The target was a putative restriction endonuclease domain-containing protein from Cyanobacteriota.

Target sequence: MTQANLKIVTFADYLAYDDGTDRRYELTYGDLIEVPPESDENVLISRALDRAFSDIVGFQRVRTHQLALEVLGQPKNRFPDLTVLRPEHLEQLQALGQSAITLEMAPPLLVVEVVSSGAESRRRDYFDKRNQYEWRGIPEYWIVDPQEGRVTVLAMVEGTYTETVFNQDDTVVSPTFSQWQLTVEEMFHKIQRD

Starting nanobody (both chains numbered sequentially): QVQLVESGGGLVRPGGSLRLSCAASGSLGSNHFFGWYRQAPGKQRELVARINRSGRAMYADSVKGRFTISRDNAKNAVYLQMNSLKPEDTAVYYCNAQEPSDKYGSYWGQGTQVTVSS

Predicted complex (target, then binder):
């Protein structure tokens, strides 16, 4: 029954994989690469965004760090800091029995990444993940950058991302969620900074 | 509602070629993607190729260099040219359209069988 050298090649193989832990892995060229725990700053920003988006779409349609999102390329999956689900995802996730969106499912409506400091982290959010989320067909991708004090909104226009940058007192404009009312400063202030 | 109808499947010898077609009826948004997926018996459905509205394409590693996805926006159609076919390409091939909009998000055809055998 169990194989000592079971290959983890597909995202479905990853979802079936059980090493007895709660660790999150990105499947990269057949290797499982553990995702490190988020910083407290990331968690606080993600929670504030969760509350704000939940007020718009309902709490059941917002997920944070534990949702596995299948994407094109390598790694084959990501764990966005926040994901806004489509209504039909609720039934699909329940049927799957795991918090995951597969390539057979429609993309989520919006994904957020909160940028950690460091050149590799910034490259990942501004370039690698941007490319993957664009090809996944996600209508809207937010890069929330506390170090630079800005939010970059990438919105799908004719199948590709077009970016708009918001700073300080700007109200972030979400083409997908016109009810969004918070400024960049208000978003970061909710993390209880001095 | 969008309906997708595939055609062009069949039996072909190894090394042969087939061209799959998929026509979409109904209204698709300006951001939609077309894709081809396949499912072999006893296996999970897998992505083969995906194309955005502007004509840029991505392929599964197993088909790169052998398969070409293309689209005709005027006919609302997507095609898959399959060359150098191998027995492992045997599967039901499904056309898919994914909309970034929030209502339905994803549409599937009924599938067309491709069999690569001597």

All structures and outcomes below were predicted by modelling, and none was tested experimentally.

## Variant 1

Arg50→Phe with Arg56→Gln, both in CDR2, produced much weaker predicted binding than the starting design. Arg50 had hydrogen-bonded to the backbone of target Trp135, while Arg56 lay against that residue and formed a salt bridge with target Glu134. The variant could not be placed reliably, plausibly because neither replacement could reproduce those polar interactions.

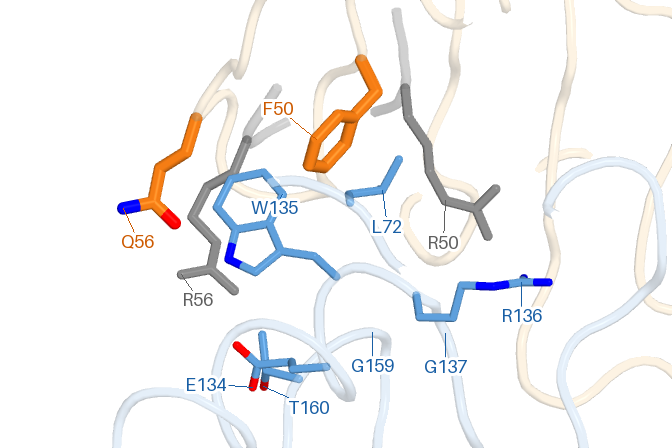
Arg50→Phe and Arg56→Gln near target Glu134 and Trp135, with old side chains gray, new ones orange and target residues blue. These views use one predicted model apiece and draw its polar contacts as dashes; the text goes by what most predictions agree on, which may be fewer bonds.

## Variant 2

Carrying Asn52→Lys and Met58→Leu in CDR2, the modelled complex appeared more stable than the parent's. Asn52 had only grazed the target. The longer, positive Lys52 took over the salt bridge to target Glu134 from Arg56, contacted target Trp135 and hydrogen-bonded to the backbone of target Gly159. Leu58 kept methionine's contacts, so lysine was the likelier contributor. This variant became the parent.

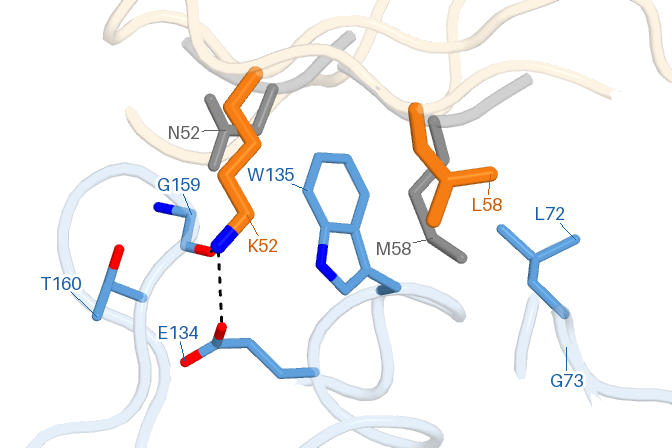
Asn52→Lys and Met58→Leu beside target Leu72, Glu134, Trp135 and Gly159.

## Variant 3

The variant with Leu58→Glu and Gln98→Lys (CDR3) was predicted to bind far worse, and its placement was uncertain. Leu58 had rested on target Leu72 and Trp135, a hydrophobic surface probably unsuited to a carboxylate. Gln98 had hydrogen-bonded to the backbone of target Met105, and either swap could have been responsible.

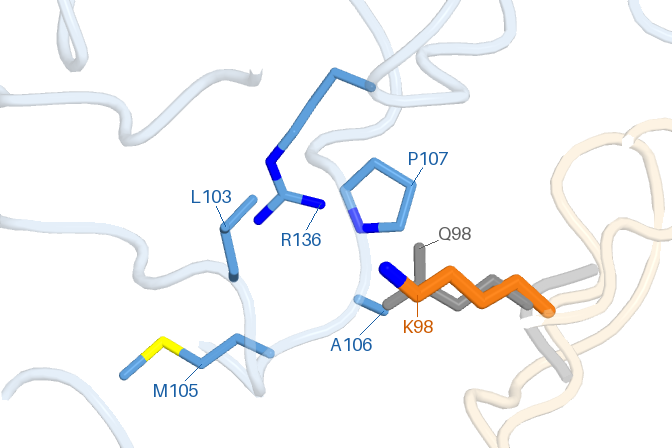
Gln98→Lys near target Met105, overlaid on the parent's pose.

## Variant 4

For Ser30→Leu (CDR1) with Leu58→Ile, the prediction was little change in binding. Position 30 went from marginal contact to no persistent contact. Ile58 retained target Trp135 but lost target Leu72, and binder Asn31 lost a hydrogen bond to the backbone of target Met156. These losses seemed tolerable, and the parent was retained.

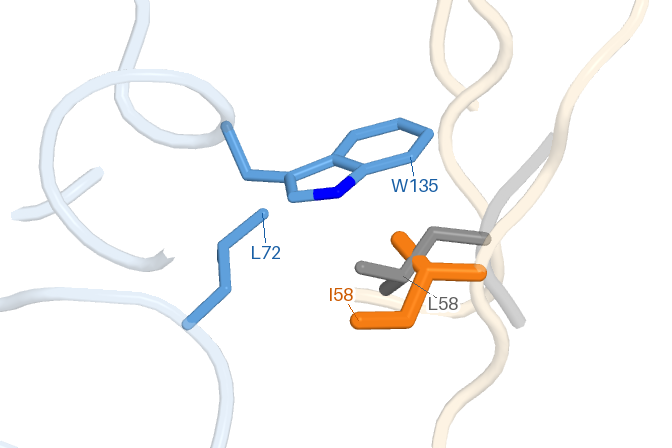
Leu58→Ile beside target Leu72 and Trp135.

## Variant 5

Ser30→Gly with Phe33→Val, both in CDR1, left the parent with a large advantage in predicted binding. Ser30 had offered little contact, whereas the Phe33 ring spanned target Trp135, Gly137, Met156 and Gly159. No dependable binding mode emerged, perhaps because valine was too small to cover that surface.

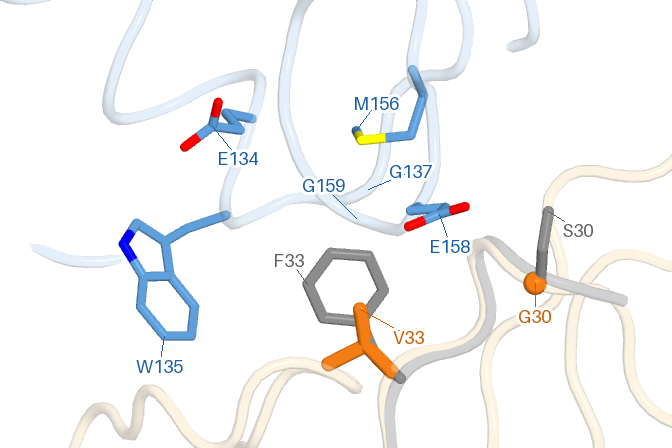
Phe33→Val and Ser30→Gly near target Trp135, Gly137, Met156 and Gly159.

## Variant 6

Lys52→Arg with Asp102→Val (CDR3) produced weaker predicted binding. Arg52 preserved the salt bridge to target Glu134 and the hydrogen bond to target Gly159. Val102 lacked the main-chain hydrogen bond that Asp102 had made to target Arg86, and binder Pro100 lost contact with target Gly137. A slightly displaced CDR3 may have accounted for the decline.

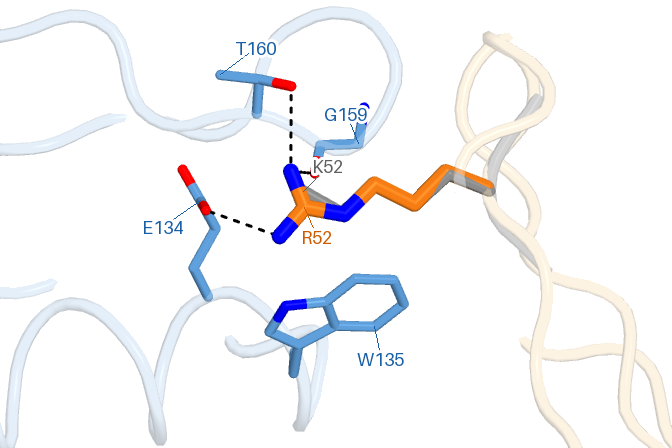
Lys52→Arg beside target Glu134, Trp135 and Gly159.

## Variant 7

With Ala57→Glu and Leu58→Ile in CDR2, the modelled complex appeared far less stable, and its arrangement was unresolved. Ala57 had sat at the fringe of target Trp135. Because Ile58 was tolerated in variant 4, suspicion fell on Glu57, which may have been too large or unfavorably charged for a site near target Glu134.

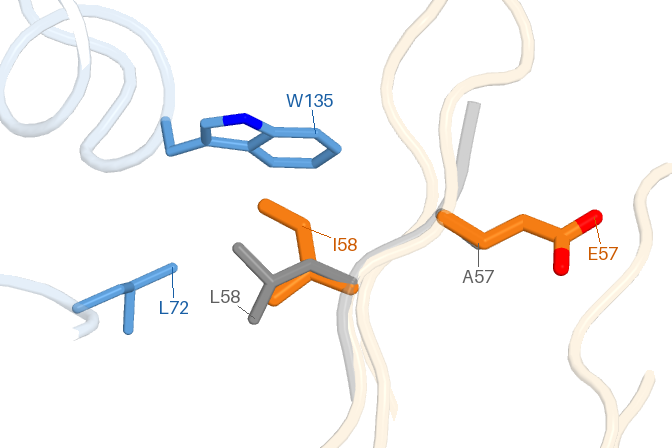
Leu58→Ile and Ala57→Glu near target Leu72 and Trp135, overlaid on the parent's pose.

## Variant 8

The Ser30→Met and Pro100→Leu (CDR3) variant was expected to bind worse. Met30 found no lasting partner. Leu100 still touched target Gly137 and Met156, but lost proline's contact with target Pro139 and its main-chain hydrogen bond to target Arg86. Binder Asn31 also lost hydrogen bonds to the backbone of target Met156 and Gly159, so either loop could have contributed.

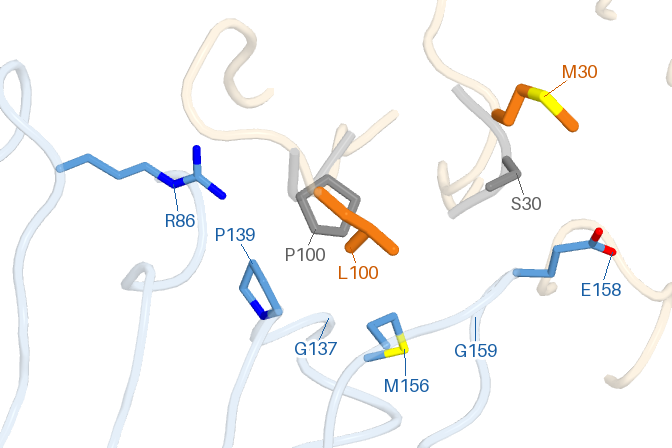
Pro100→Leu and Ser30→Met near target Arg86, Gly137, Pro139 and Met156.

## Variant 9

For Leu58→Phe with Ser101→Gly (CDR3), the prediction was enhanced binding. The broader Phe58 ring kept target Leu72 and Trp135 and added target Gly73. Where Ser101 had lacked a consistent contact, Gly101 formed a main-chain hydrogen bond to target Arg86, possibly helped by glycine's flexibility. Both swaps were carried forward, their separate contributions unknown.

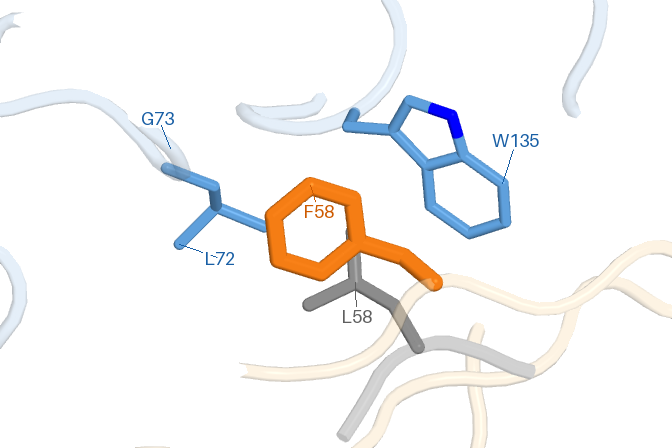
Leu58→Phe beside target Leu72, Gly73 and Trp135.

## Variant 10

Arg56→Lys with Pro100→Glu roughly tied with the parent in predicted binding. Lys56 preserved the positive charge and the contact with target Trp135. Glu100 gave up proline's interactions with target Arg86 and Gly137, and binder Phe33 lost target Met156. The contacts did not explain why this cost so little, and neither swap was kept.

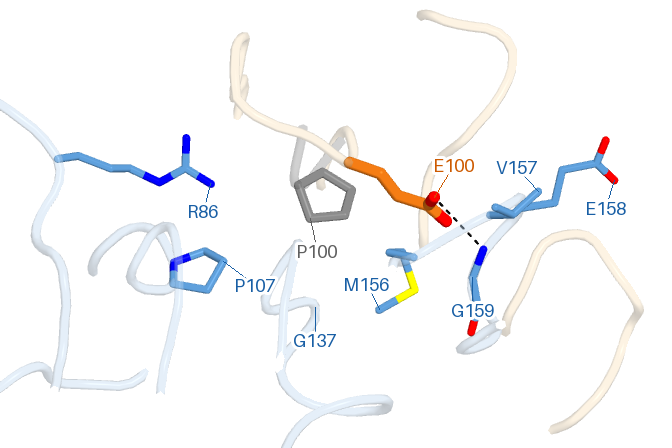
Pro100→Glu near target Arg86, Gly137 and Met156.

## Variant 11

Pro100→Phe with Gly101→Ser produced essentially unaltered predicted binding. Both positions lost their main-chain hydrogen bonds to target Arg86, but Phe100 kept target Gly137 and reached target Pro107. The added nonpolar contact may have offset the loss. The parent stayed in place.

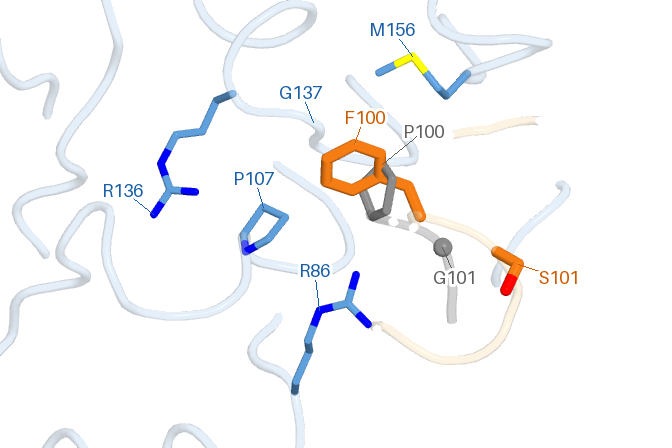
Pro100→Phe and Gly101→Ser near target Arg86, Pro107 and Gly137.

## Variant 12

Carrying Phe33→His and Arg56→Lys, the modelled complex appeared much less stable. Phe33 had covered target Trp135, Gly137 and Met156, whereas the smaller, more polar histidine only brushed the surface. Lys56 still met target Trp135 and had been tolerated in variant 10, which pointed to position 33.

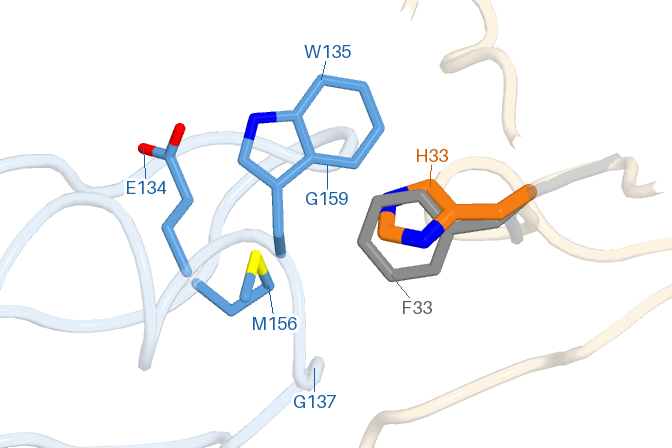
Phe33→His near target Trp135, Gly137 and Met156.

## Variant 13

The Ser30→Thr and Phe33→Val variant was predicted to bind far worse. Thr30 and binder Asn31 gained contact with target Glu158, and binder Arg56 hydrogen-bonded to target Asn131. Val33, however, scarcely reached target Trp135, suggesting that peripheral gains could not replace the ring's packing.

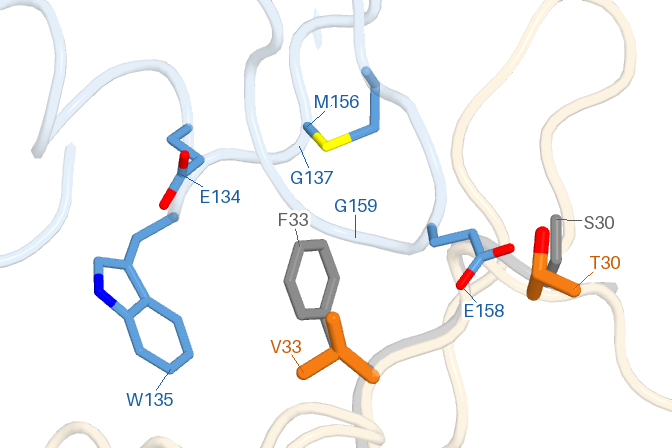
Phe33→Val and Ser30→Thr near target Trp135, Met156 and Glu158.

## Variant 14

For Lys52→Trp with Phe58→Gln, the prediction was sharply reduced binding, with no trustworthy placement. Tryptophan could not supply lysine's salt bridge to target Glu134, and glutamine put a polar group where Phe58 had covered target Leu72, Gly73 and Trp135. Either mismatch might have sufficed.

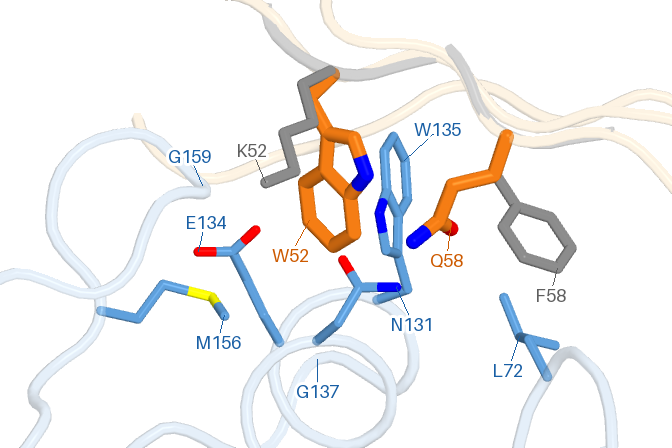
Lys52→Trp and Phe58→Gln near target Leu72, Glu134 and Trp135, overlaid on the parent's pose.

## Variant 15

Against Arg50→Tyr with Gly101→Pro, the parent held a wide lead in predicted binding. Tyr50 kept target Leu72 but lost arginine's packing and hydrogen bond with target Trp135. Pro101, rigid and lacking an amide hydrogen, no longer bonded to target Arg86. Both losses plausibly mattered.

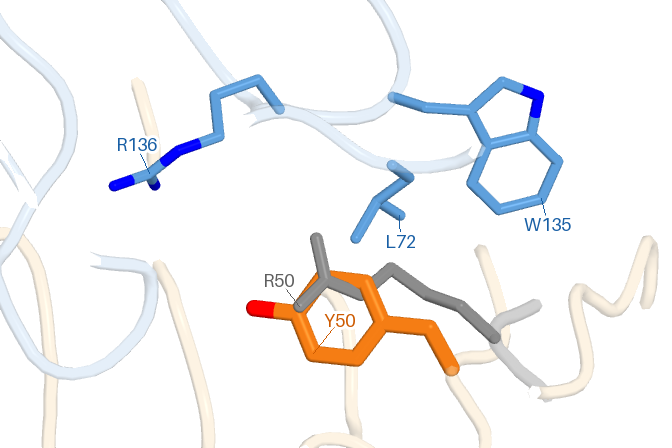
Arg50→Tyr beside target Leu72, Trp135 and Arg136.

## Variant 16

Phe33→Val with Phe58→Glu produced far weaker predicted binding and no well-defined complex. The swaps removed two rings that had contacted target Trp135, probably leaving a gap at position 33 and a charge against hydrophobic surface at 58.

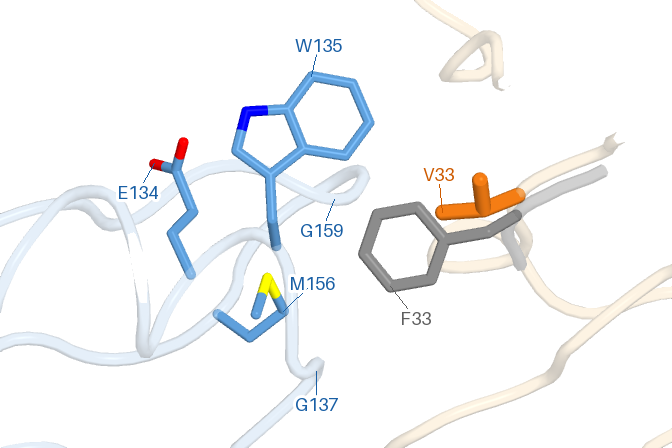
Phe33→Val near target Trp135, Gly137 and Met156.

## Variant 17

Carrying Asp102→Ile and Gly105→Asn in CDR3, the modelled complex appeared more stable than the parent's. Ile102 kept the main-chain hydrogen bond to target Arg86, unlike Val102 in variant 6, and added packing against target Thr176. Neither residue at 105 engaged the target consistently, though an effect on loop shape remained possible. Both swaps were kept.

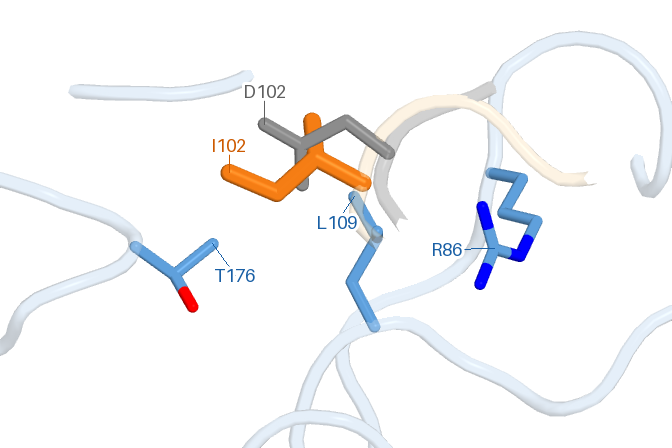
Asp102→Ile near target Arg86, Leu109 and Thr176.

## Final design

Variant 17 was the best overall, with far stronger predicted binding than the start and a confidently modelled interface. It carried Asn52→Lys, Met58→Phe, Ser101→Gly, Asp102→Ile and Gly105→Asn.

Final sequence: QVQLVESGGGLVRPGGSLRLSCAASGSLGSNHFFGWYRQAPGKQRELVARIKRSGRAFYADSVKGRFTISRDNAKNAVYLQMNSLKPEDTAVYYCNAQEPGIKYNSYWGQGTQVTVSS

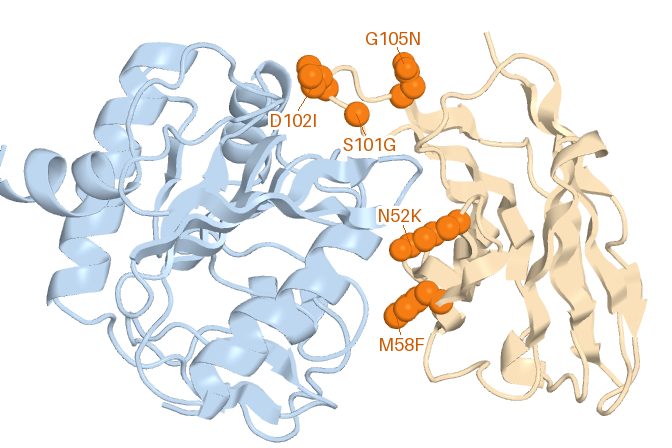
The final complex, with the target pale blue, the binder pale orange and side chains differing from the start as orange spheres.

The predictions favored broad nonpolar contact around target Trp135, with binder Phe33 toward target Gly137 and Met156 and binder Phe58 toward target Leu72 and Gly73. They also favored long, positive side chains in CDR2: Arg50 bonding to the backbone of target Trp135, and Lys52 pairing with target Glu134. In CDR3, the preferred combination offered main-chain hydrogen bonds from Gly101 and Ile102 to target Arg86, with the isoleucine against target Thr176. Binder Asn31 held the backbone of target Glu158 and Gly159, and framework Arg45 paired with target Glu104.

Binder positions 30, 56 and 100 accepted some swaps without predicted gain. Disfavored variants carried smaller residues at 33, aromatics at 50 or 52, glutamate at 57, glutamate or glutamine at 58, or proline at 101. Because every swap was tested in a pair, these assignments remained inferences.